Q: The target is the epsilon subunit of F0F1 ATP synthase from Hahella.

Target sequence: MTPFTAILRDSDQELRIDDVVSFRCRDASGGFSLQARHADFLTLTESGLSQLMRGQGVQFLAATSGLLEFEKGVLYFSTRRFFIDADADIIQQRLMEWLANEKERRASSHVHLQHLEHELIRRLSRA

Starting minibinder sequence: MEPKNRRFLEPVDIEVAGRTYRATMVAFQDESDELVALYYARNEDGESVEANEDFESPEGIREVMIRLLREKLEALEARR

Folding the sequences together gives this model.
């Protein structure tokens, strides 16, 4: 089977994964699979667990909703946060914890978020 | 969890230091109903920058995101 490369990015890291044979994921249309000869496309994924099949075994990707682009046999995935491991239970739990903490952080920081948003817009409008 | 009210924003090519980066951008409501924008800009060699931001409203998101991408690309190119 023809392998392809996946490039994964979030706010803090970039990871290149070679020798991917198949990628299974979900978007608004449901579950889908990518192989090297899949047509080019772009989608927004659901948050949750995805699966990378490699020649050396299966790795799991737990991620927030992200931009997925498959172009000329390369998968590009950009999200806010992802975890990758051979153990799906561990990273699925870490993703759920991250999402819960993010929701609580936003709720308790709502006033500060409004101030930061106004300041950011002001600074970016002058740049 | 399925993102809601997704909207792909009009893509743009950003020129920095003689290289062209294609910017791809999407806005959606996440699982906490916060408006989020994700974007990245990538050249044909696969070099890229990305960012994400939370917003209170959809107004001006595209312009803000393009400006942030340009700043990140300029920093990337300055390190060459």

A: All structures and effects on binding here are computed predictions, not measurements.

Q: One variant changes binder glutamate 2 to proline and aspartate 54 to tyrosine. Glu2, in a loop, lies against the target's like-charged Glu46, while Asp54, on strand 4, forms a salt bridge with target Arg106. Does this variant hold on more tightly?

A: Seemingly yes, by the prediction, and it becomes the parent for further substitutions. Pro2 still touches target Glu46, and Tyr54 both packs against and hydrogen-bonds to target Arg80 and Arg106. Relief of charge repulsion may help, as may an aromatic ring beside the arginines, but their contributions cannot be separated.

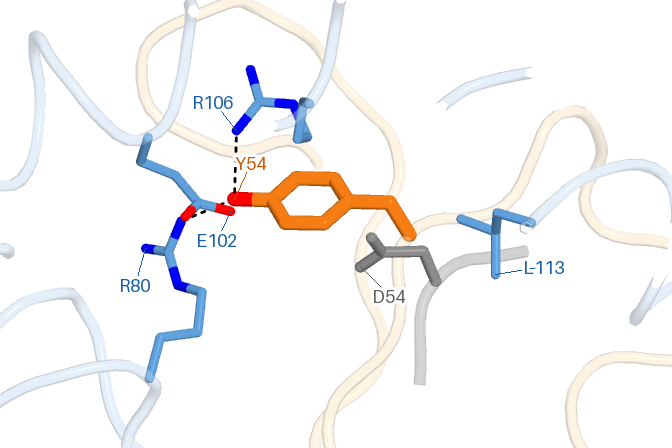
Aspartate 54 to tyrosine, with the old side chain gray, the new one orange, and target Arg80, Glu102 and Arg106 blue. Each close-up shows one of several predicted models, with close polar atoms joined by dashes; some don't hold up in repeat predictions, and the text doesn't count them.

Q: Take phenylalanine 8 to tyrosine with aspartate 30 to tyrosine. The binder's loop residue Phe8 rests on target Leu42, Thr43 and Leu67, and Asp30, on strand 2, pairs with target Arg80 and Arg106. Does this variant retain less affinity than the parent?

A: Yes, it is predicted to retain far less, so the parent stays. The variant cannot be placed reliably on the target, leaving its contacts unknown. A hydroxyl among leucines or the loss of an acid beside arginines could each be costly.

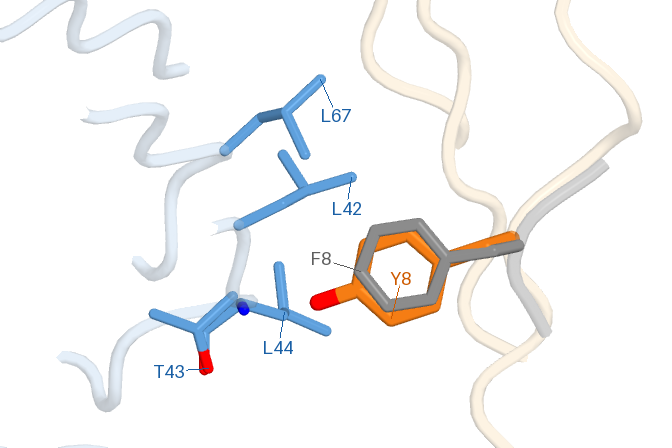
Phenylalanine 8 to tyrosine, overlaid on the parent's pose, with target Leu42, Thr43, Leu44 and Leu67.

Q: On binder strand 4, Glu50 touches target Asp10 and hydrogen-bonds to the backbone of target Ser11. Does changing glutamate 50 to phenylalanine leave binding intact?

A: Yes, and it improves predicted binding, making this the new parent. Phe50 lies against target Asp10, Ser78 and Thr79. The ring probably covers this patch better, and it removes a negative charge from beside an aspartate.

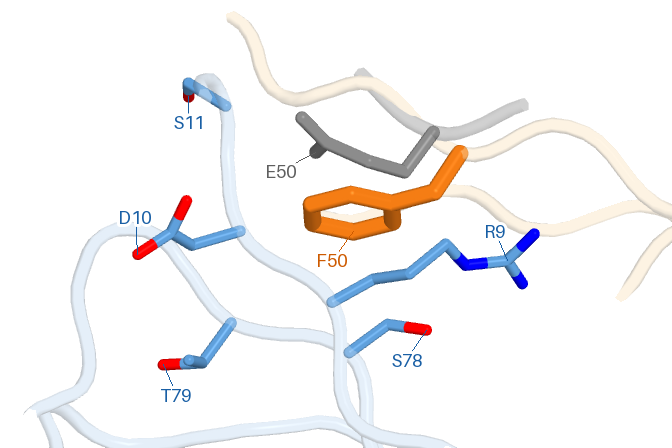
Glutamate 50 to phenylalanine, with target Asp10, Ser11, Ser78 and Thr79.

Q: How does tyrosine 39 to glycine with arginine 42 to glutamine compare with the parent? Both sit on binder strand 3. Tyr39 has no consistent target contact, while Arg42 forms salt bridges with target Glu69 and Glu71 and leans on target Tyr76.

A: It is predicted to outperform the parent, and both substitutions carry forward. Gln42 stays against target Tyr76 and hydrogen-bonds to it and to target Arg9. Gly39 makes no steady contact either. With salt bridges traded for hydrogen bonds, the contacts do not clearly explain the gain.

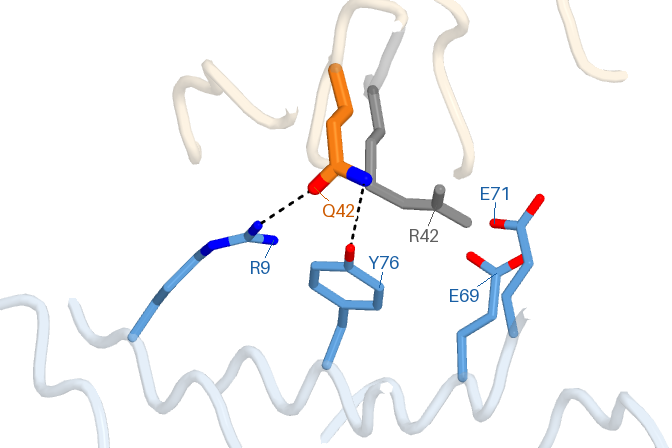
Arginine 42 to glutamine, with target Arg9, Glu69, Glu71 and Tyr76.

Q: Binder Leu38, on strand 3, touches target Gly66, and Ser48, on strand 4, hydrogen-bonds to target Arg9. Does binding rise after changing leucine 38 to tyrosine and serine 48 to tryptophan?

A: No, computed binding falls sharply, and neither is kept. Tyr38 reaches target Leu44, Ser65, Gly66, Thr79 and Arg80, while Trp48 meets target Ile7, Arg9 and Tyr76. However, binder Thr24 and Val26 both lose target Leu67. The larger rings may make their own contacts at the expense of the neighbouring strand's fit.

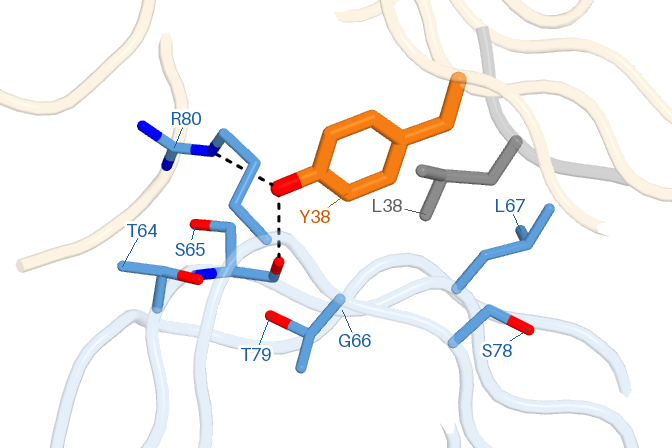
Leucine 38 to tyrosine, with target Ser65, Gly66, Leu67, Thr79 and Arg80.

Q: My colleague expects poorer binding from threonine 24 to glutamine with tyrosine 54 to alanine. Binder Thr24, on strand 2, sits against target Leu42 and Leu67. In this parent, Tyr54 hydrogen-bonds to target Arg80 and Glu102 and packs against Glu102 and Arg106. Is that expectation borne out?

A: Yes, the prediction agrees with your colleague, and the parent stays. Gln24 only grazes target Leu42, Leu67 and Glu69, and Ala54 has no lasting contact. Losing the ring against the target's helix is a plausible cause, though looser packing at binder position 24 may contribute.

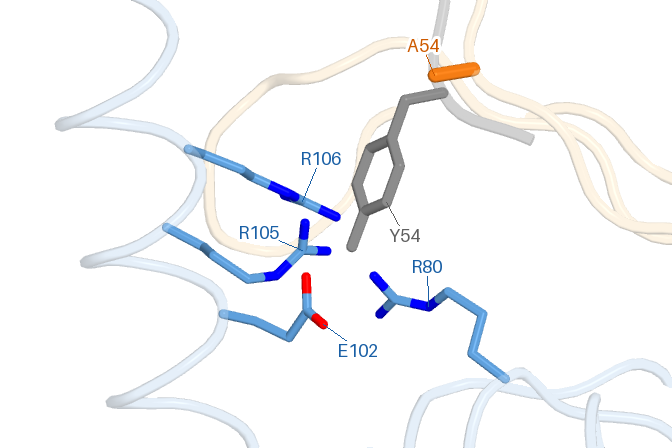
Tyrosine 54 to alanine, with target Arg80, Glu102, Arg105 and Arg106.

Q: The binder's loop residue Pro2 touches target Glu46. Does changing proline 2 to arginine give a tighter hold?

A: Seemingly not; the modelled grip stays similar, and proline remains. Arg2 forms a salt bridge with target Glu46 but also approaches target Arg26, so attraction and repulsion may cancel.

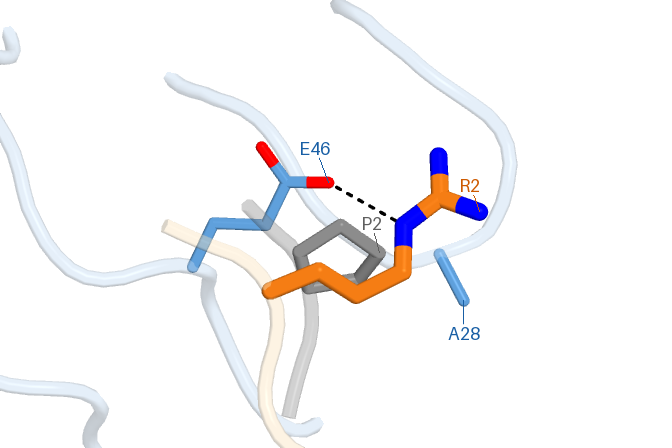
Proline 2 to arginine, with target Ala28 and Glu46.

Q: Consider threonine 24 to tryptophan with serine 32 to tyrosine. Binder Thr24 contacts target Leu42 and Leu67, while Ser32, in a loop, just brushes target Lys103. Is less affinity retained?

A: Yes, predicted affinity is far lower, and the pair is dropped. Trp24 touches target Leu42 but not Leu67, and Tyr32 lies on target Leu99 and Lys103. Binder Asp30 and Val36 also stop packing against target Arg80. Either bulky residue might shift how the binder sits.

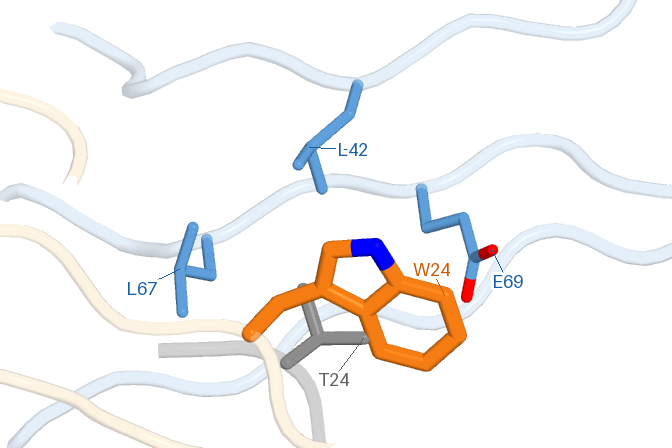
Threonine 24 to tryptophan, with target Leu42, Leu67 and Glu69.

Q: Val26, on binder strand 2, nestles against target Leu44 and Leu67. Does valine 26 to phenylalanine leave binding intact?

A: No, it severely impairs modelled binding, so valine stays. Phe26 keeps target Leu67 but loses Leu44, and binder Phe8 loses its own contact with Leu67. Both side chains are hydrophobic, so size and shape are the likely problem: this site seems to suit a small branched residue.

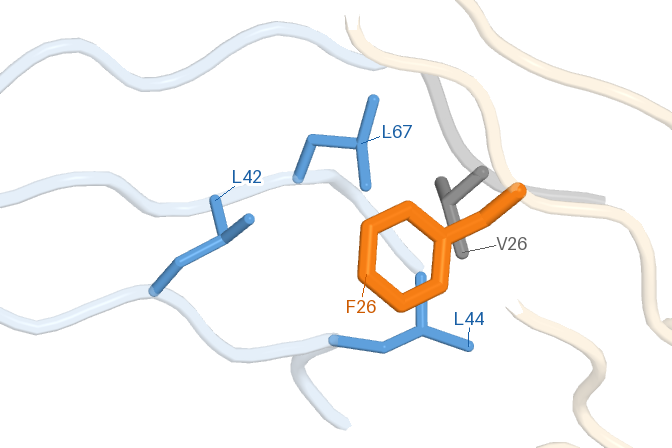
Valine 26 to phenylalanine, with target Leu42, Leu44 and Leu67.

Q: How do you rate threonine 24 to arginine with glutamate 34 to aspartate? Binder Thr24 rests on target Leu42 and Leu67. Glu34, on strand 3, forms a salt bridge with target Arg106 and a hydrogen bond with target His110.

A: It is expected to match the parent and is not adopted. Arg24 exchanges the leucine contacts for a salt bridge with target Glu69, while Asp34 keeps target Arg106 but loses His110. The new charge pair may offset those losses.

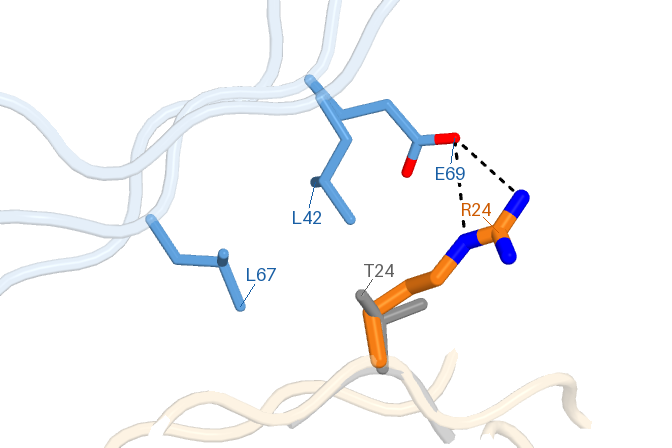
Threonine 24 to arginine, with target Leu42, Leu67 and Glu69.

Q: Binder Gln42 hydrogen-bonds to target Arg9 and Tyr76 and packs against that tyrosine. Does binding rise on reverting glutamine 42 to arginine?

A: No, predicted binding stays flat, and glutamine is retained. Arg42 regains its salt bridges with target Glu69 and Glu71 and still touches Tyr76. This suggests that the earlier gain owes more to tyrosine 39 to glycine, for reasons the contacts do not reveal.

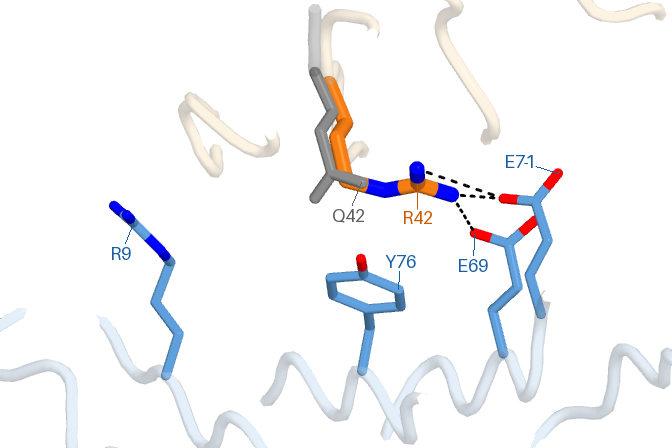
Glutamine 42 to arginine, with target Arg9, Glu69, Glu71 and Tyr76.

Q: Binder Asp30 and the adjoining loop residue Glu31 both form salt bridges with target Arg80, and Glu31 touches target Leu99. Does aspartate 30 to phenylalanine with glutamate 31 to glutamine weaken binding, as my colleague suspects?

A: Yes, greatly, according to the prediction, and the parent stands. No dependable bound arrangement emerges, so there are no contacts to read. Removing the acids beside target Arg80 is a likely cause. Both variants with an aromatic at binder position 30 fare this way, though neither changes that position alone.

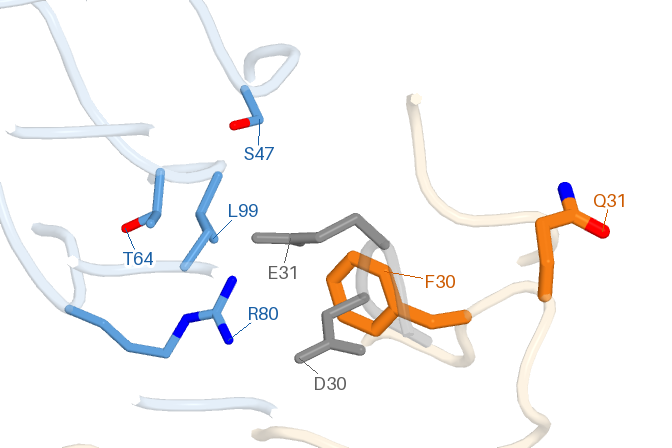
Aspartate 30 to phenylalanine and glutamate 31 to glutamine, overlaid on the parent's pose, with target Ser47, Thr64, Arg80 and Leu99.

Q: What about threonine 24 to lysine, where the binder meets target Leu42 and Leu67? Does that variant grip more tightly?

A: Apparently not; its computed grip is similar, and threonine stays. Lys24 keeps target Leu42 and forms a salt bridge with Glu69, but gives up Leu67. As with arginine, a flexible positive side chain seems to make an even trade.

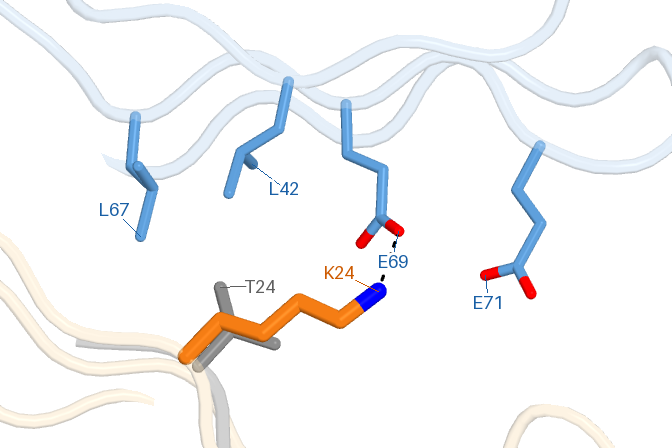
Threonine 24 to lysine, with target Leu42, Leu67, Glu69 and Glu71.

Q: Tyr40, on binder strand 3, lies against target Arg9 and Leu67 and hydrogen-bonds to target Glu69. Does tyrosine 40 to phenylalanine cost affinity?

A: No, predicted affinity is about the same, and the parent is unchanged. Phe40 cannot make that hydrogen bond and settles against target Tyr76, while binder Leu38 picks up target Leu67. The hydroxyl appears dispensable, perhaps because nearby packing adjusts.

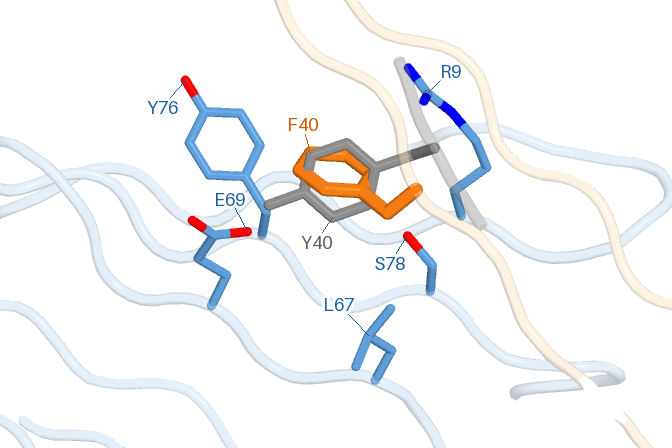
Tyrosine 40 to phenylalanine, with target Arg9, Leu67, Glu69 and Tyr76.

Q: The binder's loop residue Glu56 forms a salt bridge with target Arg106. Is binding intact after changing glutamate 56 to aspartate?

A: Yes, modelled binding is essentially untouched, and glutamate is kept. The shorter Asp56 hardly reaches target Arg106. That bridge probably adds little, perhaps because binder Glu34 already pairs with the same arginine.

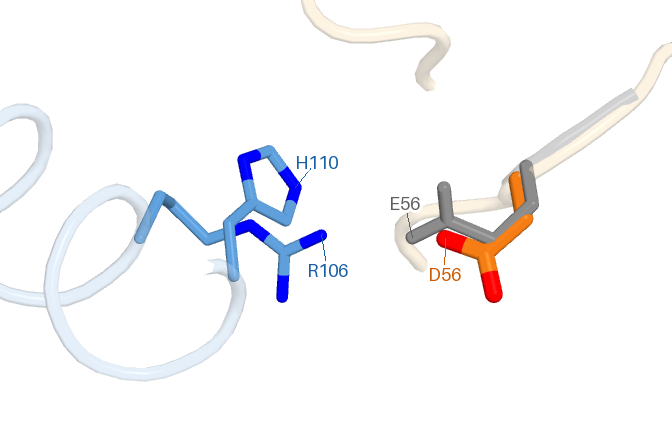
Glutamate 56 to aspartate, with target Arg106 and His110.

Q: Changing glutamine 42 to leucine removes the binder amide that hydrogen-bonds to target Arg9 and Tyr76. My colleague thinks this variant binds more poorly. Do you agree?

A: No, predicted binding is comparable, and the parent stays. Leu42 still rests on target Tyr76. Arginine, glutamine and leucine all share that contact, so it may matter more than their differing polar interactions.

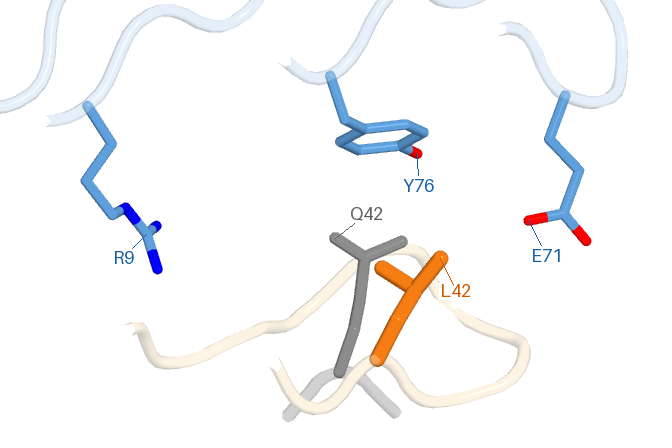
Glutamine 42 to leucine, with target Arg9, Glu71 and Tyr76.

Q: Which design comes out best overall?

A: The current parent, which is predicted to bind far better than the start and has a confidently modelled interface. It carries glutamate 2 to proline, tyrosine 39 to glycine, arginine 42 to glutamine, glutamate 50 to phenylalanine and aspartate 54 to tyrosine.

Its sequence: MPPKNRRFLEPVDIEVAGRTYRATMVAFQDESDELVALGYAQNEDGESVFANEYFESPEGIREVMIRLLREKLEALEARR

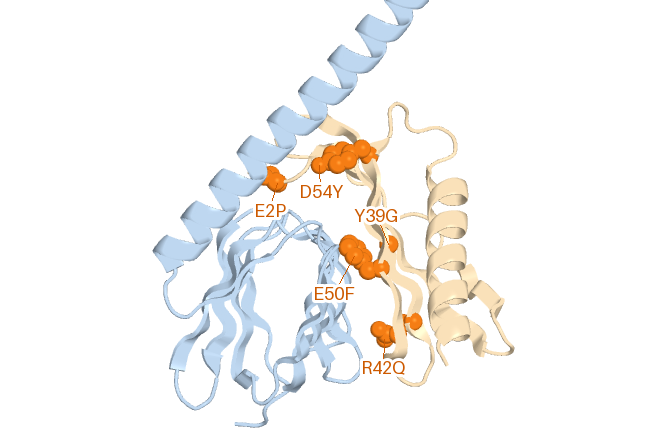
The whole final complex, with the target pale blue, the binder pale orange, and side chains that differ from the start as orange spheres.

Q: What does this target want from a binder?

A: The predictions favor closely fitted packing over target Leu42, Leu44 and Leu67, supplied by binder Phe8, Thr24, Phe28 and a compact Val26. Around target Arg80 and Arg106, they favor acids at binder positions 30, 31 and 34 alongside Tyr54, although that evidence comes from paired substitutions. The clearest single gain is phenylalanine at binder position 50, against target Asp10, Ser78 and Thr79. Glycine at binder position 39 also seems helpful despite making no steady contact.

Other binder positions are more permissive: 2 takes proline or arginine, 24 threonine, lysine or arginine, 40 tyrosine or phenylalanine, 42 glutamine, arginine or leucine, and 56 either acid. Extra salt bridges at these sites bring no predicted gain.

The predictions disfavor phenylalanine at binder position 26. They also argue against the paired changes that put large aromatics at 24 and 32 or at 38 and 48, replace Asp30 with a ring, or remove Tyr54. Added bulk appears useful only where it leaves the surrounding fit in place.